User: What is the target, and where does the binder sit on it?

Reply: The target is a regulatory protein from the Terrabacteria group, possibly just one domain of it. The site is a mostly helical surface where threonines and hydrophobic side chains lie among charged ones. All structures and binding effects described here come from computation rather than laboratory measurement.

User: The target sequence is: MQLLKPEINTLIQKEALDLFYNNGYQATLMRDLASAVGMSVGNTYRYYKSKHDLFRTLVAPVHERLTELLEATHDNPQAHLNELYLTTIMTRFTAICSKYHKESVIFLEYYLAQDDDPVIKDFKNLIFETVKAHIPKVTPPMFELLYHFIATGTVFVLRKSAPENIVANLRTLYIFLFKDINERVI

The starting design, a 66-residue minibinder, is: SEEEKKELEKAMIEAFRYLQAMIAKAKDPEEIDEIEEVIDELLDHYENGGDADEIRRIMRKVMRRR

The predicted pose of the binder on its target:
């Protein structure tokens, strides 16, 4: 009775992922999750102490892998935004999104909506430093536009594309945004 | 040499385009894990002075497992 059950934890994670994906993080309440799983709210809190803790658990694989991708990208400042470099990034990013489709969507939507979270600020700062290394003339307003275009465009592709079109649509988006961008920055 | 570097980059782009097609068709997380291992192997060779022939050899092995 005092031990947490792995099968219940798996069910909680599955139902929470669907609720966050379908209804949004903000609109989902812990009692909605309890109802979806068929357990009391109190029993649900034995598994996760907050909605935020549950969310972080669900998106941790995406957060970790995107952080690794950004760090590898940042640490290679000699790479130009040429075809090989963009193809490499897009291939790795697409693999992450394909493995963690719903998690990637809720991760990106949360980061778009939550400016005050210290974890978001740290991740956004890593993105800024990575962009600055490759687009030296980027200004804070330009970065904000790129940040939102990347995240919003990616969410749109992941939510709206037929599965077989996701890879091609992500490639189109990233080529559109980044190809020759240093020649286009004023 | 510049010609060897260009041929290596061409082989890498071709390999990644094939891997993108594999990602688009993958149905299981385990298939994505396998594709990520190939990506890591290709990048290791690229970063450590591999040539285009090695990249193509790796990809021929990947293609034969299909």
């Amino acid at each position: 009775m005092q031990l947490l059950k792995p099968e219940i934890n798996t069910l909680i994670q599955k139902e929470a992922l669907d609720l966050f994906y379908n209804n949004g993080y903000q609109a989902t309440l812990m009692r909605d999750l309890a109802s979806a799983v068929g357990m009391s709210v109190g029993n649900t809190y034995r598994y996760y102490k907050s909605k935020h803790d549950l969310f972080r658990t669900l998106v941790a694989p995406v957060h970790e892998r995107l952080t690794e991708l950004l760090e590898a990208t940042h640490d290679n400042p000699q790479a130009h935004l040429n075809e090989l470099y963009l193809t490499t990034i897009m291939t790795r990013f697409t693999a992450i999104c394909s493995k963690y489709h719903k998690e990637s969507v809720i991760f990106l939507e949360y980061y778009l909506a939550q400016d005050d979270d210290p974890v978001i600020k740290d991740f956004k700062n890593l993105i800024f430093e990575t962009v600055k290394a490759h687009i030296p003339k980027v200004t804070p307003p330009m970065f904000e536009l790129l940040y939102h275009f990347i995240a919003t465009g990616t969410v749109f592709v992941l939510r709206k594309s037929a599965p077989e079109n996701i890879v091609a649509n992500l490639r189109t988006l990233y080529i559109f945004l980044f190809k020759d961008i240093n020649e286009r920055v004023i | 040499s510049e010609e060897e570097k260009k041929e290596l980059e061409k082989a890498m782009i071709e390999a990644f385009r094939y891997l993108q097609a594999m990602i688009a068709k993958a149905k299981d997380p385990e298939e994505i894990d396998e594709i990520e291992e190939v990506i890591d192997e290709l990048l290791d060779h690229y970063e450590n002075g591999g040539d285009a022939d090695e990249i193509r050899r790796i990809m021929r092995k990947v293609m034969r497992r299909r």

How do they meet?

Reply: Along the binder's first helix, E9, I13 and F16 lie against target L84, Q20 hydrogen-bonds to target T91 and R171, and I23 and A24 reach target V167. On the second helix, I32, I39, L43 and Y46 supply packing, while D33, E36 and D40 form salt bridges with target K99, R65 and R92, respectively. This design is the current lead, and each round builds on whichever design holds that place.

User: The first round makes A24R, D40E and L43R. Binder A24 touches target V167, D40 pairs with target R92, and L43 rests on target T88. Do these substitutions make it a better binder?

Reply: No, a far worse one is predicted, so the current lead stays. The variant cannot be placed reliably on the target. Arginine may be too large or too charged for those packing positions, but no single substitution can be blamed.

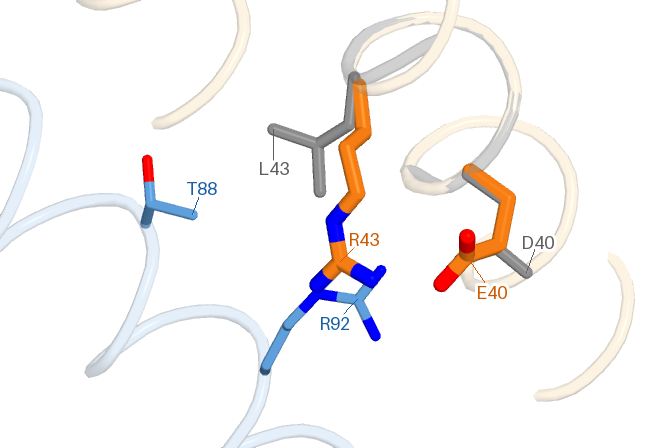
Binder L43R and D40E are laid onto the earlier pose near target T88 and R92, with old side chains gray, new ones orange and target residues blue. Here and below, any dashes link polar atoms that lie close in one sampled model; the discussion ignores those that don't recur across predictions.

User: Binder F16 lies against target L84, T87 and T88, R17 pairs with target E83, and E36 meets target R65 and A95. How do F16Y, R17N and E36Q alter recognition of the target?

Reply: Predicted recognition worsens sharply, and no dependable binding arrangement emerges. Removing the charges behind the salt bridges could be responsible, as could adding a hydroxyl to a packed ring.

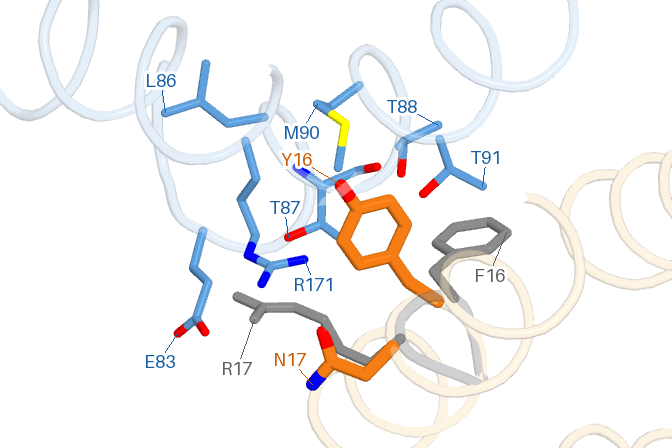
Binder F16Y and R17N are laid onto the earlier pose near target E83, T87, T88 and R171.

User: How does the combination of M12H, F16D and E36A look for binding? Binder M12 only grazes target L84, while F16 and E36 have the contacts just described.

Reply: Poor; modelled binding deteriorates greatly. The binder sits differently, with H12 and D16 making no lasting contact and A36 touching target R92. Putting a short acid in place of a hydrophobic ring plausibly contributes, though its effect is not isolated.

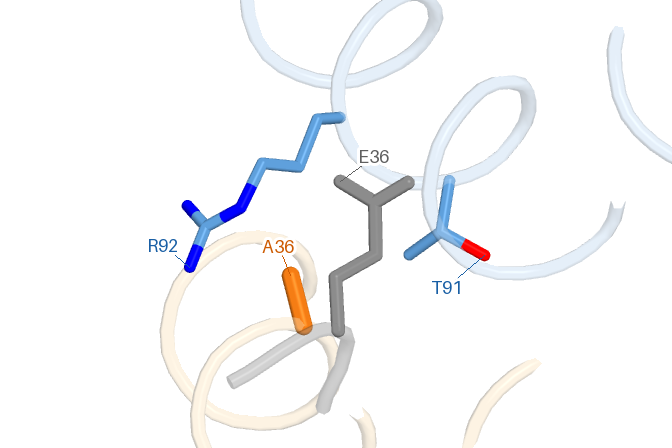
Binder E36A appears near target T91 and R92, with the earlier binder laid onto the variant's pose.

User: Binder L19, in the first helix, just brushes target T91. What is the expected affinity change for L19K?

Reply: A large predicted decrease, with no trustworthy placement on the target. So light a contact does not explain that. The leucine may help hold the binder's own helices together, a job that a charged lysine would do poorly.

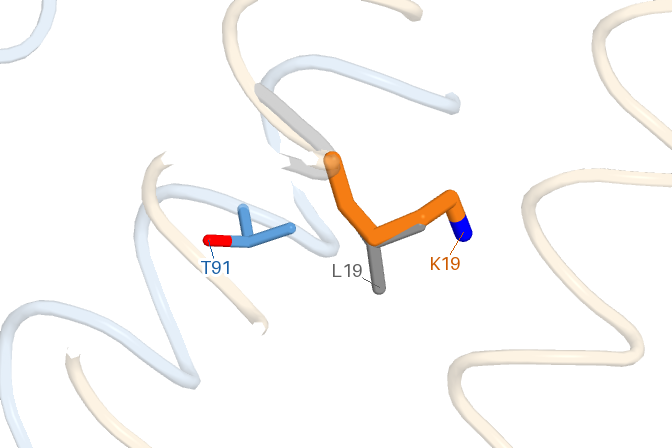
Binder L19K is laid onto the earlier pose beside target T91.

User: Binder E9 touches target L84, E31 has no stable target partner, and L43 rests on target T88. Summarise the binding consequence of E9K, E31M and L43I.

Reply: Reduced binding is predicted. K9 still touches target L84, M31 stays unengaged, and I43 only skims target T88 and R92, although binder F16 gains contact with target T91. Looser packing at position 43 may matter, but so may the shift in charge.

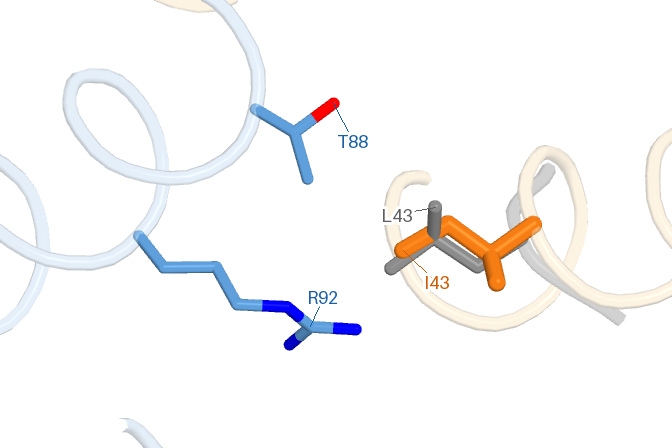
Binder L43I is shown with target T88 and R92.

User: Binder I13 sits against target E83 and L84, A24 against target V167, and L43 against target T88. Do I13R, A24Q and L43R make a better binder?

Reply: No, the prediction is for a much worse one, whose position on the target is uncertain. Each substitution puts a longer polar or charged side chain where a nonpolar one packs, which probably disrupts the fit.

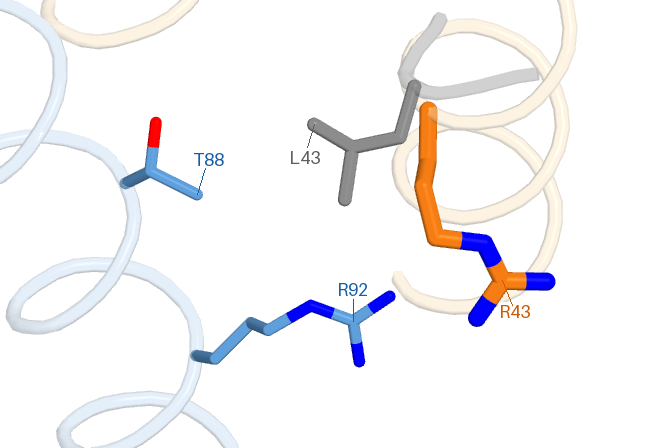
Binder L43R is laid onto the earlier pose near target T88 and R92.

User: Binder E36 forms a salt bridge with target R65 and touches target A95. How does E36L alone alter recognition?

Reply: Recognition is predicted to worsen. Leucine keeps the contact with target A95 but cannot form a salt bridge. A negative charge probably suits this part of the target, which carries R65, R92 and K99.

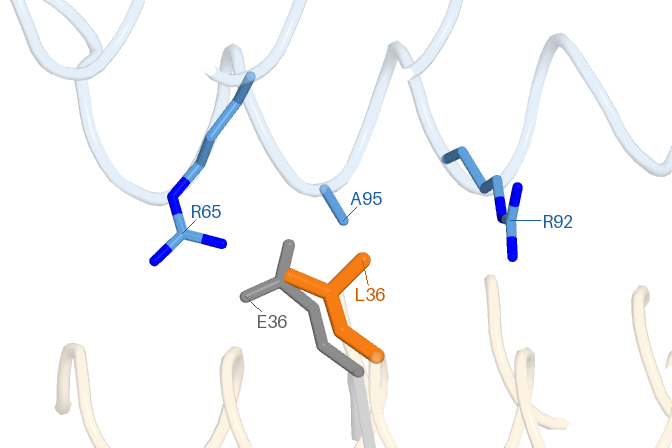
Binder E36L is shown with target R65, R92 and A95.

User: How does F16K look for binding? It replaces the binder's ring against target L84, T87 and T88.

Reply: Very poor; computed binding falls steeply. The binder shifts, and K16 touches target L81, E83 and L84 while pairing with target E83 and D180. The charge seems to favor acidic partners over the original uncharged patch, and the new salt bridges apparently do not make up for the move.

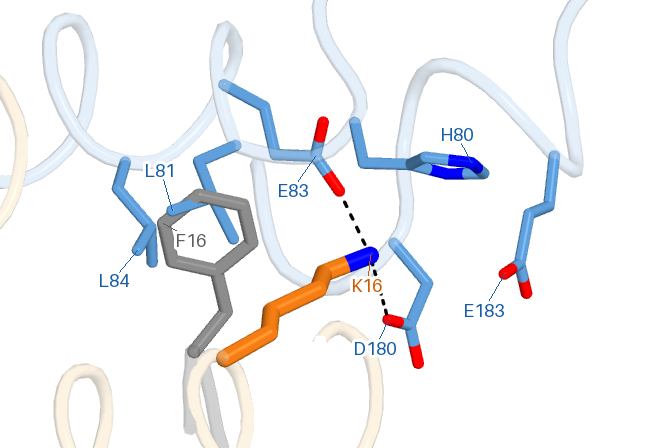
Binder F16K appears near target L81, E83, L84 and D180, with the earlier binder laid onto the variant's pose.

User: Binder I23 contacts target T94, A95 and V167, E36 meets target R65 and A95, and I39 lies against target T91 and R92. What affinity change is expected for I23Y, E36D and I39Q?

Reply: A large decrease is expected, and the complex has no reliable arrangement. Tyrosine may crowd the surface, aspartate shortens the acid's reach, and glutamine makes a packing position polar. Their effects cannot be separated here.

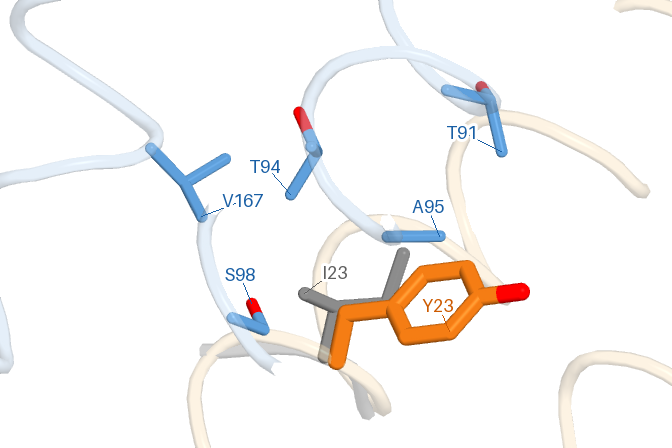
Binder I23Y is shown with target T94, A95, S98 and V167.

User: Summarise the binding consequence of F16R, again replacing the ring that covers target L84, T87 and T88.

Reply: Greatly reduced binding is predicted, so the starting design remains the current lead. In an altered pose, R16 touches target L81 and L84 and pairs with target E83, D180 and E183. As with lysine, this suggests that the original arrangement tolerates charge poorly at binder position 16.

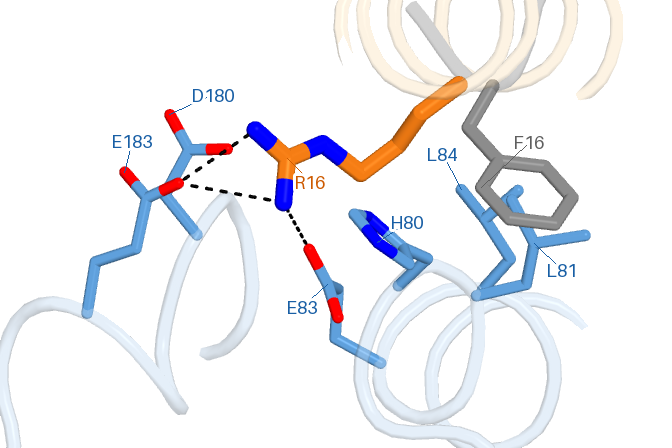
Binder F16R appears near target E83, L84, D180 and E183, with the earlier binder laid onto the variant's pose.

User: Binder K10 has no persistent target contact, F16 covers that same patch, and P29 touches target K99. Do K10R, F16L and P29K make a better binder?

Reply: Yes, they are predicted to, and all three carry forward into the current lead. L16 fits against target T87, T88 and T91, K29 still touches target K99, and R10 remains unengaged. Binder I32 also picks up target S98. Leucine may nestle well among the threonine methyl groups, and replacing proline may adjust the second helix, but the credit belongs to the set.

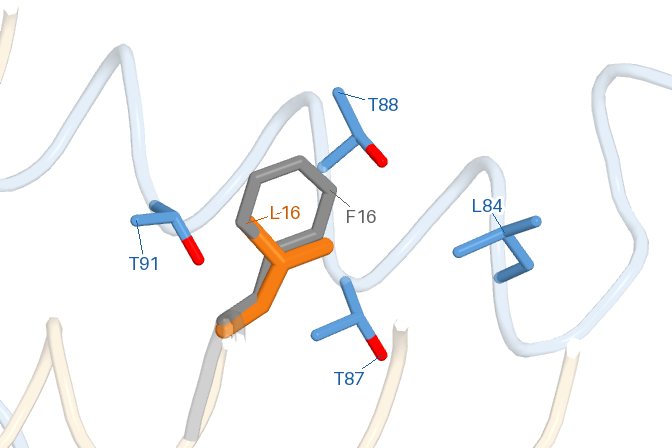
Binder F16L is shown with target L84, T87, T88 and T91.

User: Binder L16 now rests on those threonines, Q20 hydrogen-bonds to target T91 and touches target V167, and L43 meets target T88. How do L16H, Q20V and L43Y alter recognition?

Reply: Modelled recognition worsens. H16 keeps target T87 and T91 but loses T88, V20 touches target T91 without a hydrogen bond, and Y43 stays on target T88. Binder I23 and I39 also lose target T94 and T91, respectively. The missing hydrogen bond and thinner packing are both plausible causes.

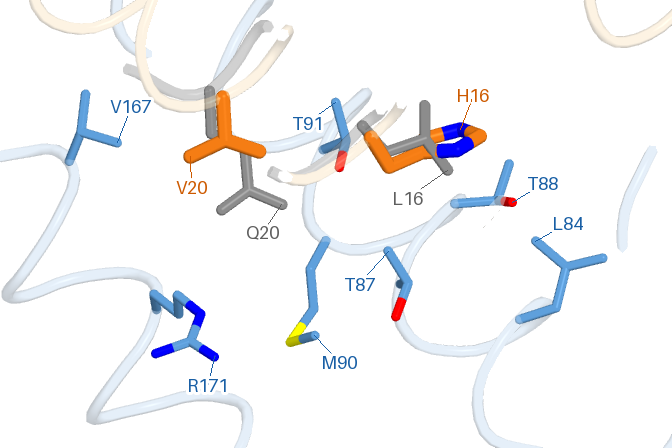
Binder L16H and Q20V are shown with target T87, T88, T91 and V167.

User: Binder I39 lies against target T91 and R92. How does I39V look for binding?

Reply: Unremarkable, with predicted binding about the same, so the current lead keeps isoleucine. Valine retains target T91 but loses R92. Binder Q20 gains a hydrogen bond to the backbone of target T87, and E36 switches its salt bridge from target R65 to K99. These adjustments may offset the smaller side chain.

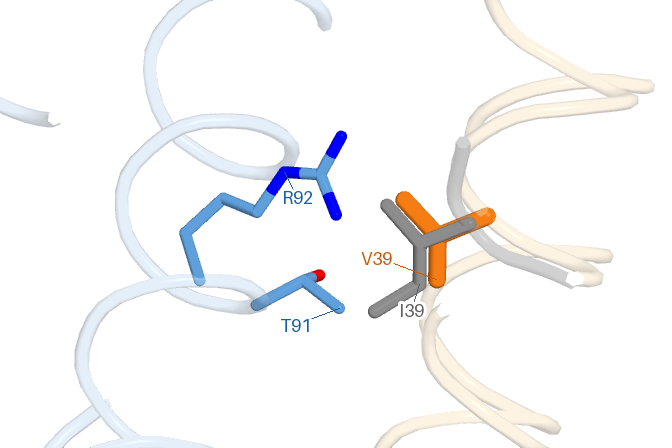
Binder I39V is shown with target T91 and R92.

User: Binder I32 sits against target A95, S98 and K99. What is the expected affinity change for I32S?

Reply: A large computed decrease, with no convincing bound pose. Small, polar serine probably cannot replace isoleucine's hydrophobic bulk against target A95 and the carbon chain of target K99.

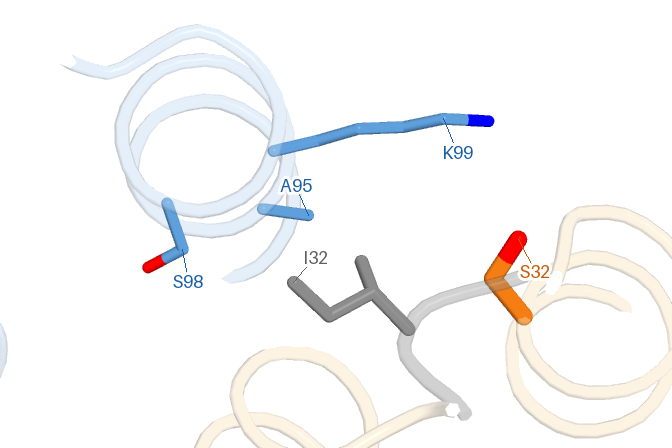
Binder I32S is shown with target A95, S98 and K99.

User: Binder R17 pairs with target E83, I32 has the contacts just named, and E36 meets target R65 and A95. Summarise the binding consequence of R17V, I32L and E36D.

Reply: Essentially unaltered binding is predicted, and none is kept. V17 only grazes target T87 and R171, L32 holds target S98 and K99, and D36 skims target R92 and A95. Contact with target V167 passes from binder Q20 to I23. Leucine preserves hydrophobic bulk and aspartate preserves charge, which may explain the tolerance. The lost salt bridges seem dispensable, unless opposing effects cancel.

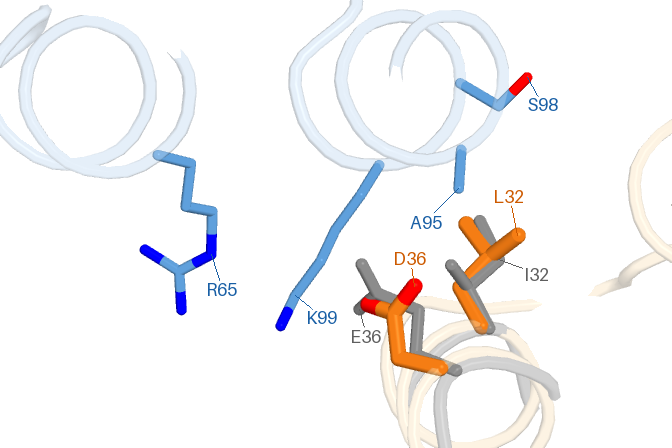
Binder I32L and E36D are shown with target R65, A95, S98 and K99.

User: Binder A24 touches target V167. Does A24F make a better binder?

Reply: No, a worse one, according to the prediction. The ring reaches target T94, S98, I166 and V167, and the backbone of binder I23 gains a hydrogen bond to target S98. Those added contacts do not account for the decline; the ring may strain a spot better suited to a small residue.

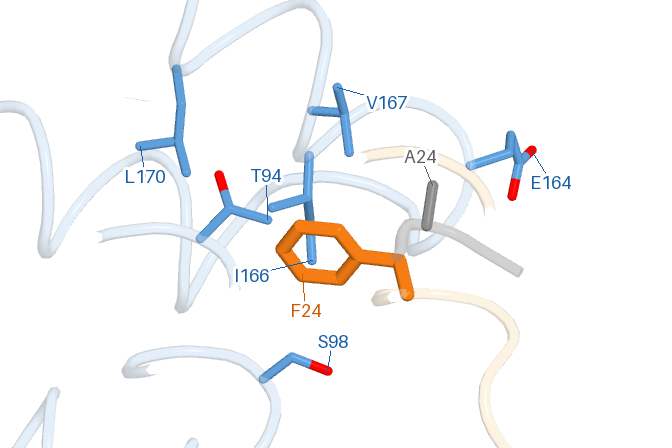
Binder A24F is shown with target T94, S98, I166 and V167.

User: Binder R17 forms a salt bridge with target E83. How does R17Y alter recognition?

Reply: Predicted recognition improves, and the substitution joins the current lead. Tyrosine gives up the salt bridge and lies against target T87 and R171. It probably helps by providing a broad packing surface without a positive charge near R171. Removing the charge may not suffice, since the combinations containing valine or asparagine here bring no gain.

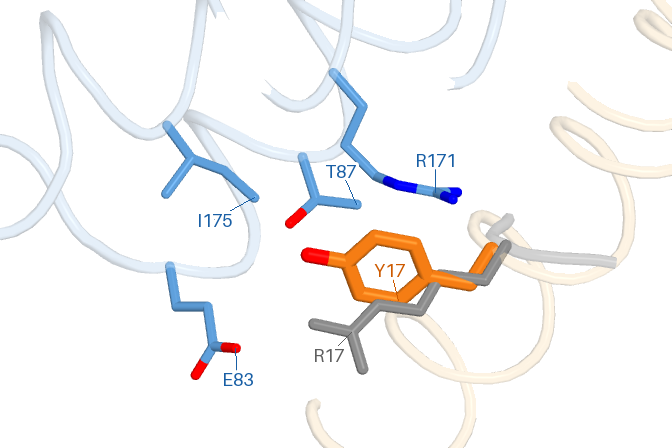
Binder R17Y is shown with target E83, T87, R171 and I175.

User: Which design is best overall?

Reply: The one carrying K10R, F16L, R17Y and P29K. It is predicted to bind far better than the starting design, and its interface is modelled with confidence.

Its sequence is: SEEEKKELERAMIEALYYLQAMIAKAKDKEEIDEIEEVIDELLDHYENGGDADEIRRIMRKVMRRR

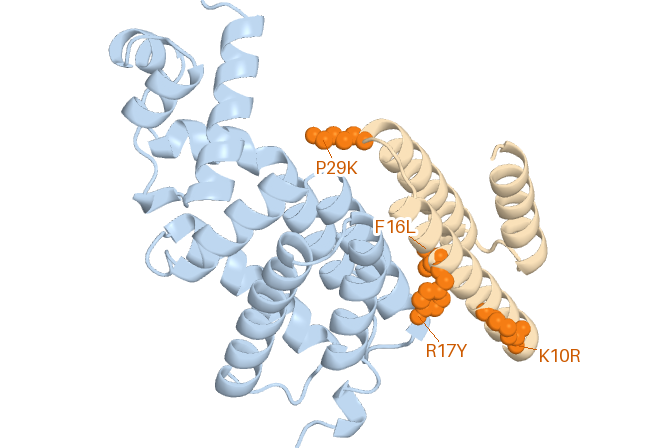
The whole final complex shows the target in pale blue and the binder in pale orange, with side chains that differ from the start as orange spheres.

User: What does this target want from a binder?

Reply: The predictions favor uncharged packing along the target helix running from L84 through T87, T88 and T91 to A95. On the binder's first helix, that means a hydrophobic residue such as leucine at 16, tyrosine at 17 against target T87 and R171, and a small residue at 24 beside target V167. The best design also keeps I13, I23 and the hydrogen-bonding Q20, though the evidence for these comes only from combined substitutions.

On the second helix, they favor hydrophobic bulk at 32 and isoleucine or valine at 39, with leucine retained at 43. The acids at 33, 36 and 40 face a positively charged stretch of the target. D33 and D40 pair with target K99 and R92, while an acid at 36 appears useful even without a fixed salt-bridge partner.

The predictions argue against charge at binder position 16, lysine at 19, serine at 32, leucine at 36 and a bulky ring at 24. Extra contacts or new salt bridges do not by themselves improve predicted binding, particularly when they come with a shift away from this pose.